Sequence variants of a minibinder against a bacterial CENP-V/GFA protein

The target is a bacterial CENP-V/GFA domain-containing protein.

Target sequence: MLYKGSCHCGKVAFEVEGELEGVVRCNCSICARKGALLWAVPHDKLTLVAWGDDLGRYTFGETKIAHRFCRTCGIHPFAEDTSEGGERSAYININCVIGPDPSTLSIFEFDGRAV

Starting minibinder: DGEPVDMQAVDVDSMSAKEMLDFIEKHFGDPDVQRTVKALKKLPFTKKMANYLRQILRYMQKLAKEEGQKGKFSARQNRIMAYILKMWPFQ

Co-folded model of the target and the binder:
Amino acid sequence: MLYKGSCHCGKVAFEVEGELEGVVRCNCSICARKGALLWAVPHDKLTLVAWGDDLGRYTFGETKIAHRFCRTCGIHPFAEDTSEGGERSAYININCVIGPDPSTLSIFEFDGRAV
Amino acid sequence: DGEPVDMQAVDVDSMSAKEMLDFIEKHFGDPDVQRTVKALKKLPFTKKMANYLRQILRYMQKLAKEEGQKGKFSARQNRIMAYILKMWPFQ
């Protein structure tokens, strides 16, 4: 199924092909602050359809994840794997996807702090 | 197709990271799951990885109980496993 989504102002817009399942809520510091519900897909299933100069990039620590955000409205529509080699993943903030009702989804509550 | 299993009979708390990866490889036939498991097996089997995999298997036990599992994991359950295994880089 093809899903469409965007940041709040619409300047960062995307499409994702897949079945919307396996949604994760992680309690790590950035995910908690974003309030994100994440859907991890192969990166080639994500297509940016609008982004221009408004697409920001935030990385920190030793993680291989780039958090992408709209420089205008501040919304984080997705993150992506920055590592080389193998298949790359994209991590869709499903709160930016048009249509789905998160209350109908099974959510995997991942406790990253318990490691 | 993966091999059938009674997910409720699995003692997830007693499994090592290697045992959990072998379990996923055996019981989830989805090609994306197979590729991700092979990639994870190339990494050190740390306590962090074991905890990550254990939380995933507990979630799959919950899904199997709620949605039904008739010996084999369904296509949907395989797809869920394929997606949630990709979250490792957040570790």

All structures and binding effects here are computed rather than measured, and they may be mistaken.

The variant T36R+F90M is a better predicted binder than the starting design. In binder helix 2, neither T36 nor R36 keeps a steady contact with the target. In helix 4, the F90 ring lies against target C31, L38, I65, H67 and Y91, whereas M90 reaches only I65 and Y91. A flexible methionine may fit more easily, but the contacts do not explain the gain, and neither edit can be credited alone. Both are carried forward into the reference, the best design so far, on which each new variant is built.

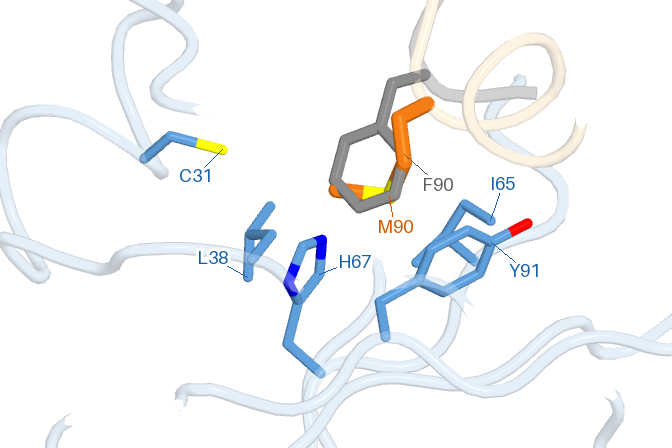
F90M, with the old side chain in gray, the new one in orange, and target C31, L38, I65, H67 and Y91 in blue. Each close-up shows one of several predicted models, with close polar atoms joined by dashes; the text follows the consensus of the predictions, so the two can differ.

P89V, in helix 4, is predicted to weaken binding greatly. The proline only grazes target I65, D81 and Y91, while valine settles against I65 and Y91. A few contacts appear elsewhere, but farther along the helix binder R76 and R79 lose their packing with target E21 and E19, and binder Y83 loses its hydrogen bond to the E19 backbone. Proline restricts backbone geometry, so it may shape the end of this helix in a way that seats the rest.

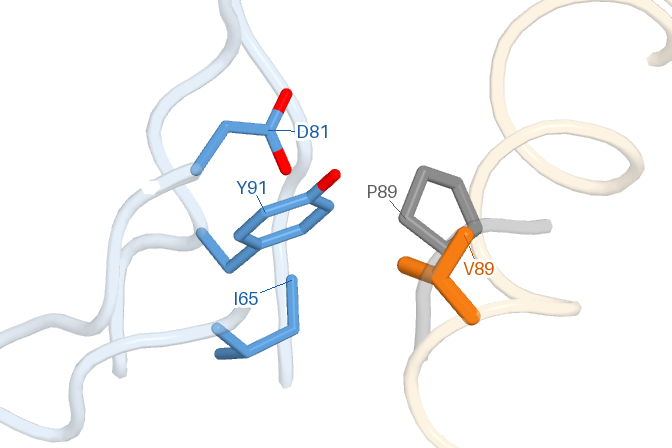
P89V beside target I65, D81 and Y91.

I80H gives a poorer predicted binder. Binder I80, in helix 4, rests on G22 in a target loop. Histidine keeps that contact, reaches target E21 and adds a hydrogen bond to the G22 backbone, so the contacts alone do not account for the loss. One possibility is that stripping water from the polar ring costs more than the new bond repays.

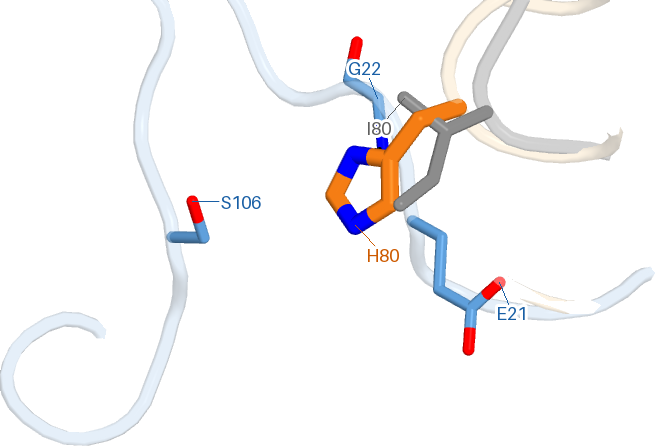
I80H with target E21, G22 and S106.

Y59F, in helix 3, is computed to be unfavorable. The tyrosine lies against target I107 and F108 and forms a hydrogen bond with S106. Phenylalanine touches all three but lacks the hydroxyl, and the bond disappears, as does a backbone hydrogen bond between binder K86 and target Y91. The hydroxyl probably helps fix the ring in place, and the reference keeps Y59.

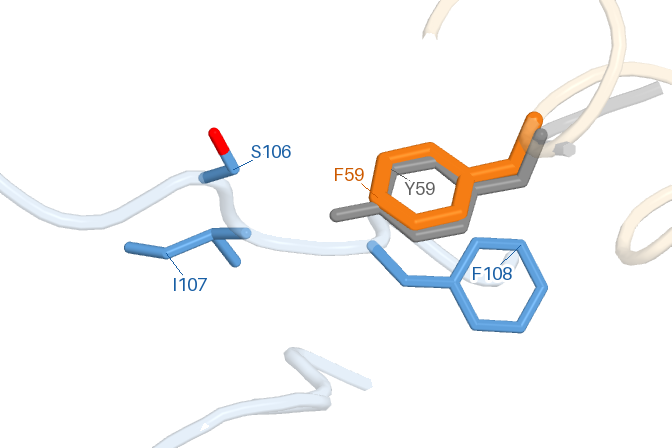
Y59F next to target S106, I107 and F108.

Y59E+I80L is predicted to destabilize the complex severely. The binder can no longer be placed reliably on the target, so the new side chains have no contacts to interpret. Glutamate puts a charge where an aromatic ring covered target I107 and F108, and leucine alters the branching of the side chain over target G22. Either edit, or both, could be responsible.

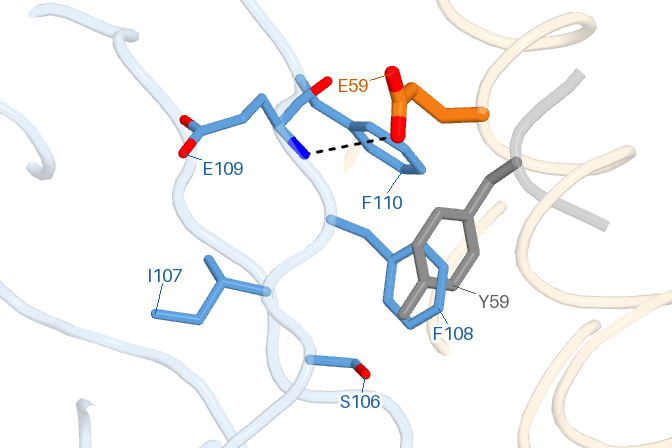
Y59E and the target stretch from S106 to F110.

F73L+K86M is predicted to strengthen binding. Binder position 73 sits in a loop and makes no lasting target contact with either side chain. In helix 4, K86 lies along target A40, V41 and P42 and forms a salt bridge with E87. Methionine gives up that bridge, keeps the packing and the backbone hydrogen bond to target Y91, and also reaches S89. An uncharged chain plausibly suits this largely nonpolar patch, although its effect cannot be separated from that of F73L.

Other contacts shift as well. Binder R36 now pairs with target E87, binder R79 moves its salt bridge from target E21 to E19, and binder Y83 gains a hydrogen bond to the E19 side chain. This variant becomes the reference.

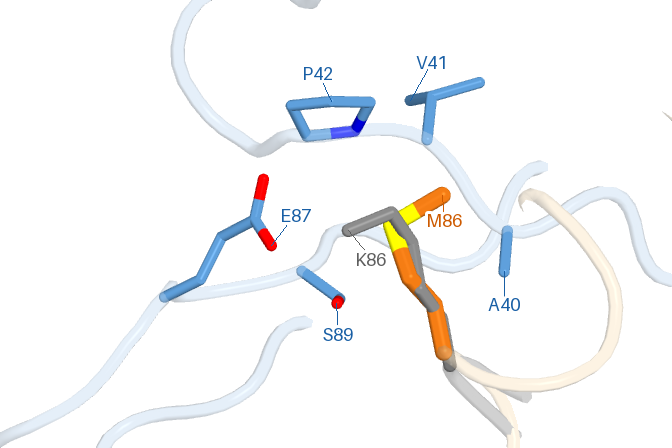
K86M among target A40, V41, P42, E87 and S89.

Y83R leaves predicted binding about the same. The helix 4 tyrosine forms hydrogen bonds with the backbone and side chain of target E19 and lies against E19, E21 and W39. Arginine bonds to the backbones of target E19 and A40 and touches G22, W39 and A40, while nearby salt bridges rearrange. The exchange appears roughly even, which suggests that this position does not require an aromatic ring. The edit is not carried forward.

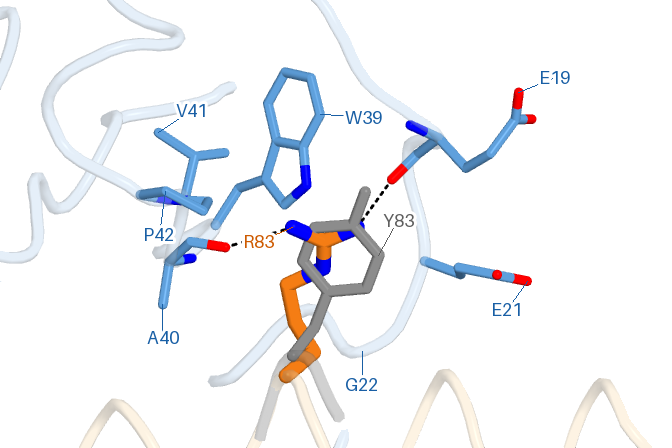
Y83R with target E19, E21, G22 and W39 through P42.

Y59F+M86D is a much poorer predicted binder. F59 again lacks the hydrogen bond to target S106. Where M86 covered target A40, V41, P42 and S89, the short aspartate only brushes A40, S89 and Y91. Y59F alone carried a smaller penalty in an earlier reference, so M86D probably adds to the damage. Lysine and methionine both offer this patch a long nonpolar stretch, which aspartate cannot supply.

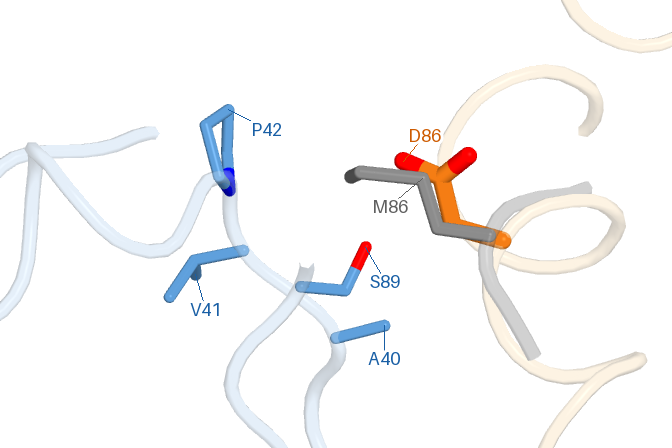
M86D beside target A40, V41, P42 and S89.

R36G+I80V is predicted to bind far more weakly, and no dependable bound arrangement emerges. In the reference, binder R36 forms a salt bridge with target E87, and binder I80 touches target E21. Glycine removes the charge and tends to loosen a helix, while valine shortens the side chain facing the target loop. Both are plausible costs, but the paired edits do not show which matters more.

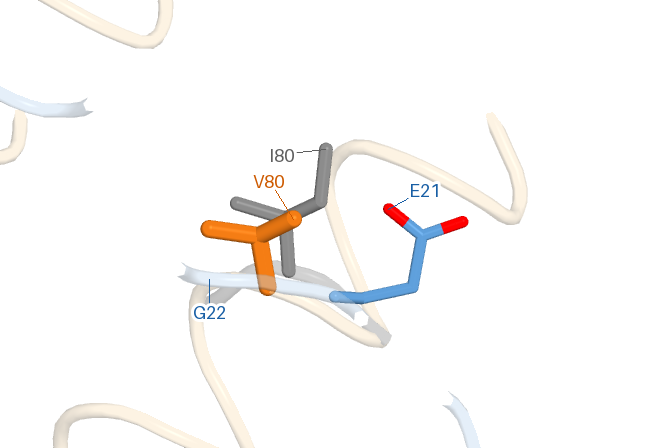
I80V, with the variant laid onto the reference pose, near target E21 and G22.

R79Y+M90V is computed to be strongly unfavorable. Both edits lie in helix 4. Y79 touches target E19 and E21 and bonds to the E19 backbone, but the arginine's salt bridge is gone, and binder Y83 loses its hold on E19. V90 still meets target Y91 but falls short of I65. The helix may therefore suffer in two places, losing a charge suited to the acidic loop and some hydrophobic reach at its far end.

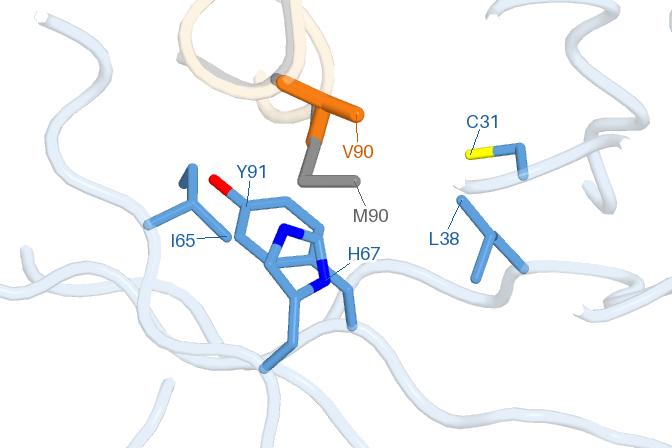
M90V with target C31, L38, I65, H67 and Y91.

R36T+Y59F is predicted to weaken binding. Returning binder position 36 to threonine removes the salt bridge with target E87, and F59 again forfeits the hydrogen bond to target S106. The backbone bond between binder M86 and target Y91 also disappears. The result resembles that of Y59F alone, so it says little about the separate value of R36.

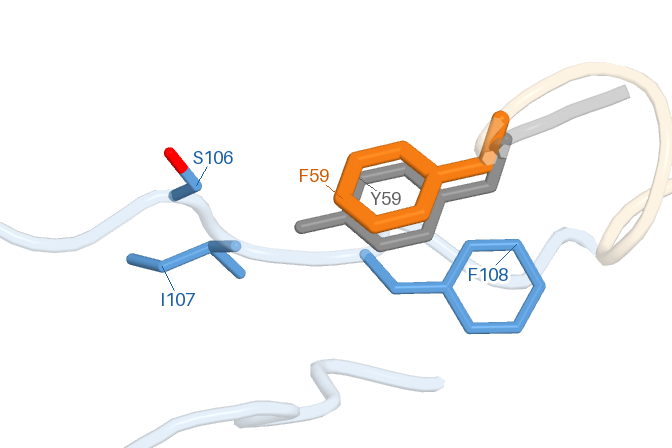
Y59F alongside target S106, I107 and F108.

Y83N is predicted to stabilize the complex. Asparagine gives up the ring's packing against target E19, E21 and W39, along with the bond to the E19 side chain, and instead bonds to the backbones of both E19 and E21. Binder R76 and R79 gain packing with target E21, and binder I80 regains target G22. A short amide may satisfy the loop's backbone while letting helix 4 sit closer than tyrosine or arginine allows. Y83N joins the reference.

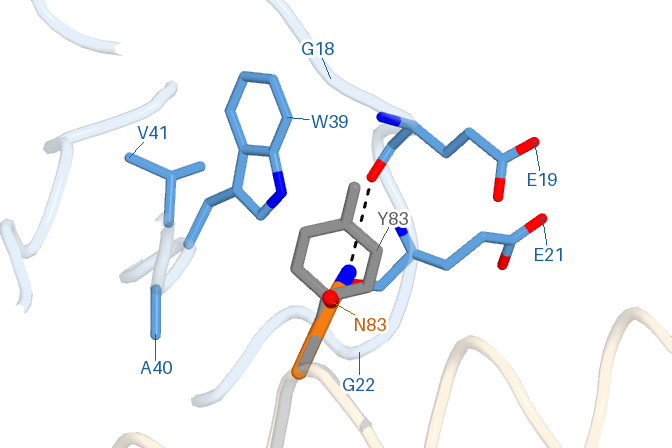
Y83N with target G18, E19, E21, G22 and W39 through V41.

Y59V+P89V is predicted to bind much more weakly. V59 retains only target F108, losing the contact with I107 and the hydrogen bond to S106, while V89 leans on target I65. Some hydrophobic contacts form elsewhere, but binder N51 lets go of target A114 and binder Q55 leaves target F108. P89V was already very costly alone, so the share due to Y59V is uncertain.

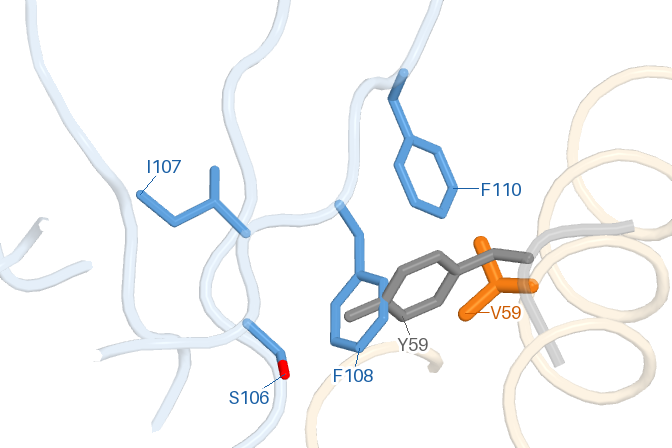
Y59V near target S106, I107, F108 and F110.

Q55E+M87W is a poorer predicted binder. In helix 3, Q55 lies across target F108, F110 and D111 and bonds to the D111 backbone. Glutamate keeps the aromatic contacts but loses D111, perhaps because it has no side-chain hydrogen to donate and shares the aspartate's charge. Binder N51 also loses target A114. In helix 4, W87 keeps the methionine's contacts with target V24, L38 and Y91 but not A40, so its extra bulk finds no new partner. Either edit may contribute.

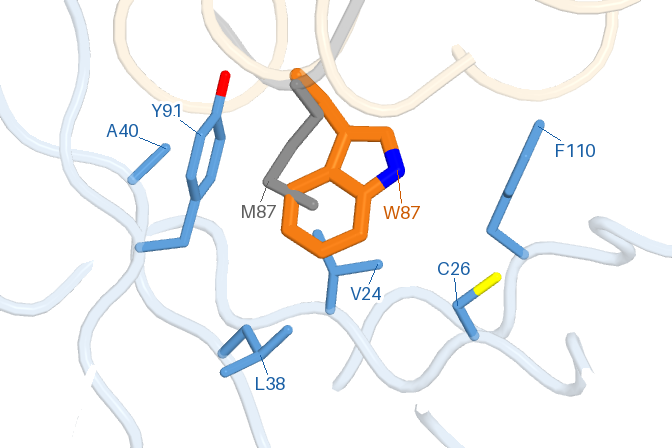
M87W among target V24, C26, L38, A40, Y91 and F110.

N51M+I56E, both in helix 3, is predicted to destabilize the complex. M51 still touches target A114 and V115 but cannot make the asparagine's hydrogen bond to the A114 backbone. E56 remains against target F108, placing a carboxylate where isoleucine offered a nonpolar surface, and binder Q91 loses target F110. Much of the packing survives, so the likely cost lies in the poorer chemical match at one or both positions.

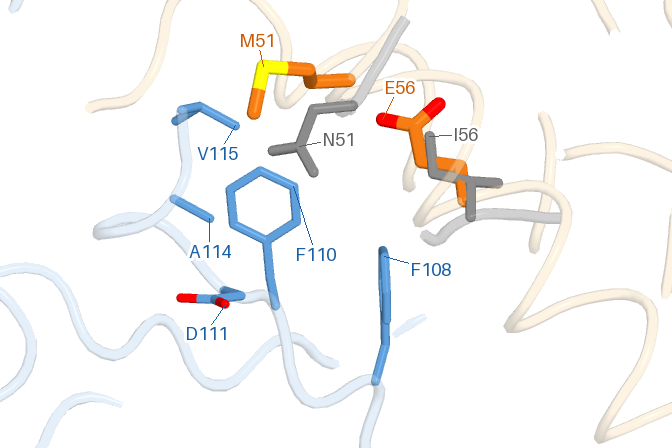
N51M+I56E with target F108, F110, D111, A114 and V115.

M87I is computed to be roughly neutral. Isoleucine preserves the helix 4 contacts with target V24, A40 and Y91 and loses L38, which binder M90 now touches instead. The two neighboring hydrophobic side chains seem able to share the work of covering this surface. The reference retains M87.

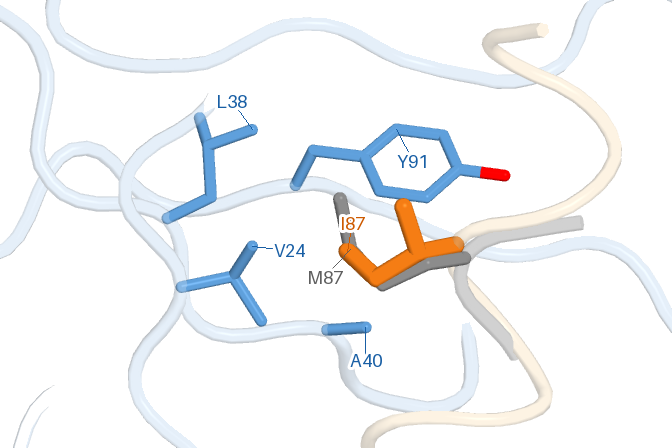
M87I beside target V24, L38, A40 and Y91.

Q55H+I84L is predicted to bind more weakly. Like glutamate, histidine at binder position 55 stays on target F108 and F110 but loses the D111 backbone bond, and binder N51 again releases target A114. In helix 4, L84 touches target G22 and F108 as isoleucine did, though adjacent binder N83 loses its bond to target E19. The recurring losses suggest that glutamine suits position 55, but neither of its replacements is tested alone.

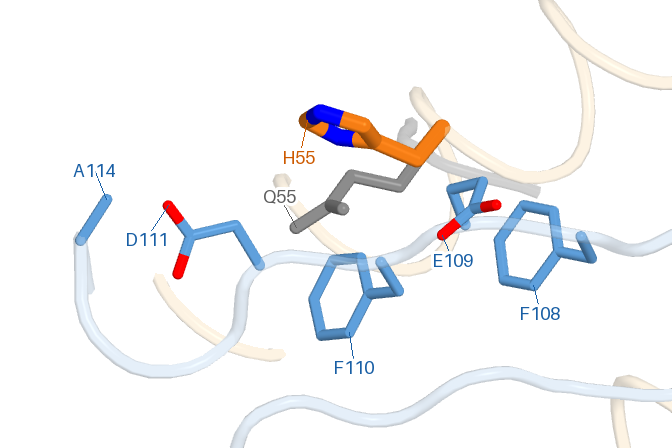
Q55H with target F108 through D111 and A114.

The best design overall is the reference carrying T36R+F73L+Y83N+K86M+F90M. It is a far better predicted binder than the starting design, and its interface is modelled with confidence.

Final sequence: DGEPVDMQAVDVDSMSAKEMLDFIEKHFGDPDVQRRVKALKKLPFTKKMANYLRQILRYMQKLAKEEGQKGKLSARQNRIMANILMMWPMQ

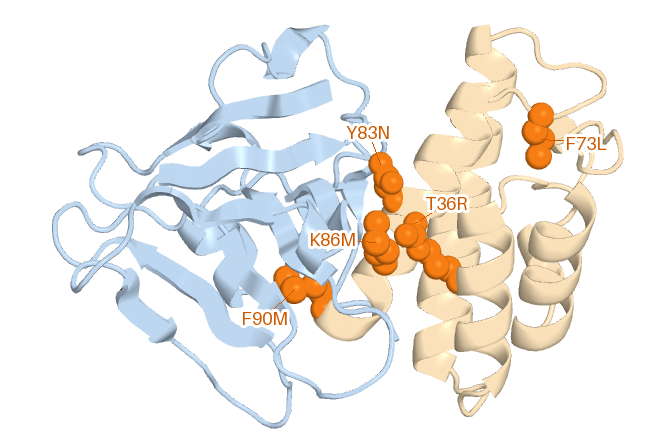
The whole final complex, with the target in pale blue, the binder in pale orange and the side chains that differ from the start as orange spheres.

The predictions favor a binder that covers the target's nonpolar strands with helices 3 and 4 and makes polar bonds to the surrounding loops. On helix 4, they favor medium-sized hydrophobic side chains: M86 over target A40 to P42, methionine or isoleucine at 87 against target V24 and Y91, and M90 reaching target I65. Binder I80 and I84 cover target G22, and P89 is preferred despite its faint contact. The acidic target loop at E19 and E21 is best matched by a short backbone-bonding side chain, binder N83, together with R76 and R79.

On helix 3, the favored arrangement sets Y52, I56 and Y59 against target F108 and F110, with hydrogen bonds from binder Y59, Q55 and N51 to target S106, D111 and A114, respectively. From helix 2, R35 and R36 pair with target E87. Single edits argue against removing the Y59 hydroxyl, replacing P89 with valine or placing histidine at 80. With less certainty, paired edits argue against acidic residues at binder positions 55, 56, 59 and 86, shorter side chains at 80 and 90, and loss of the charge at 79. Across the series, predicted binding appears to depend more on how well a side chain suits its site than on how much of the target it touches.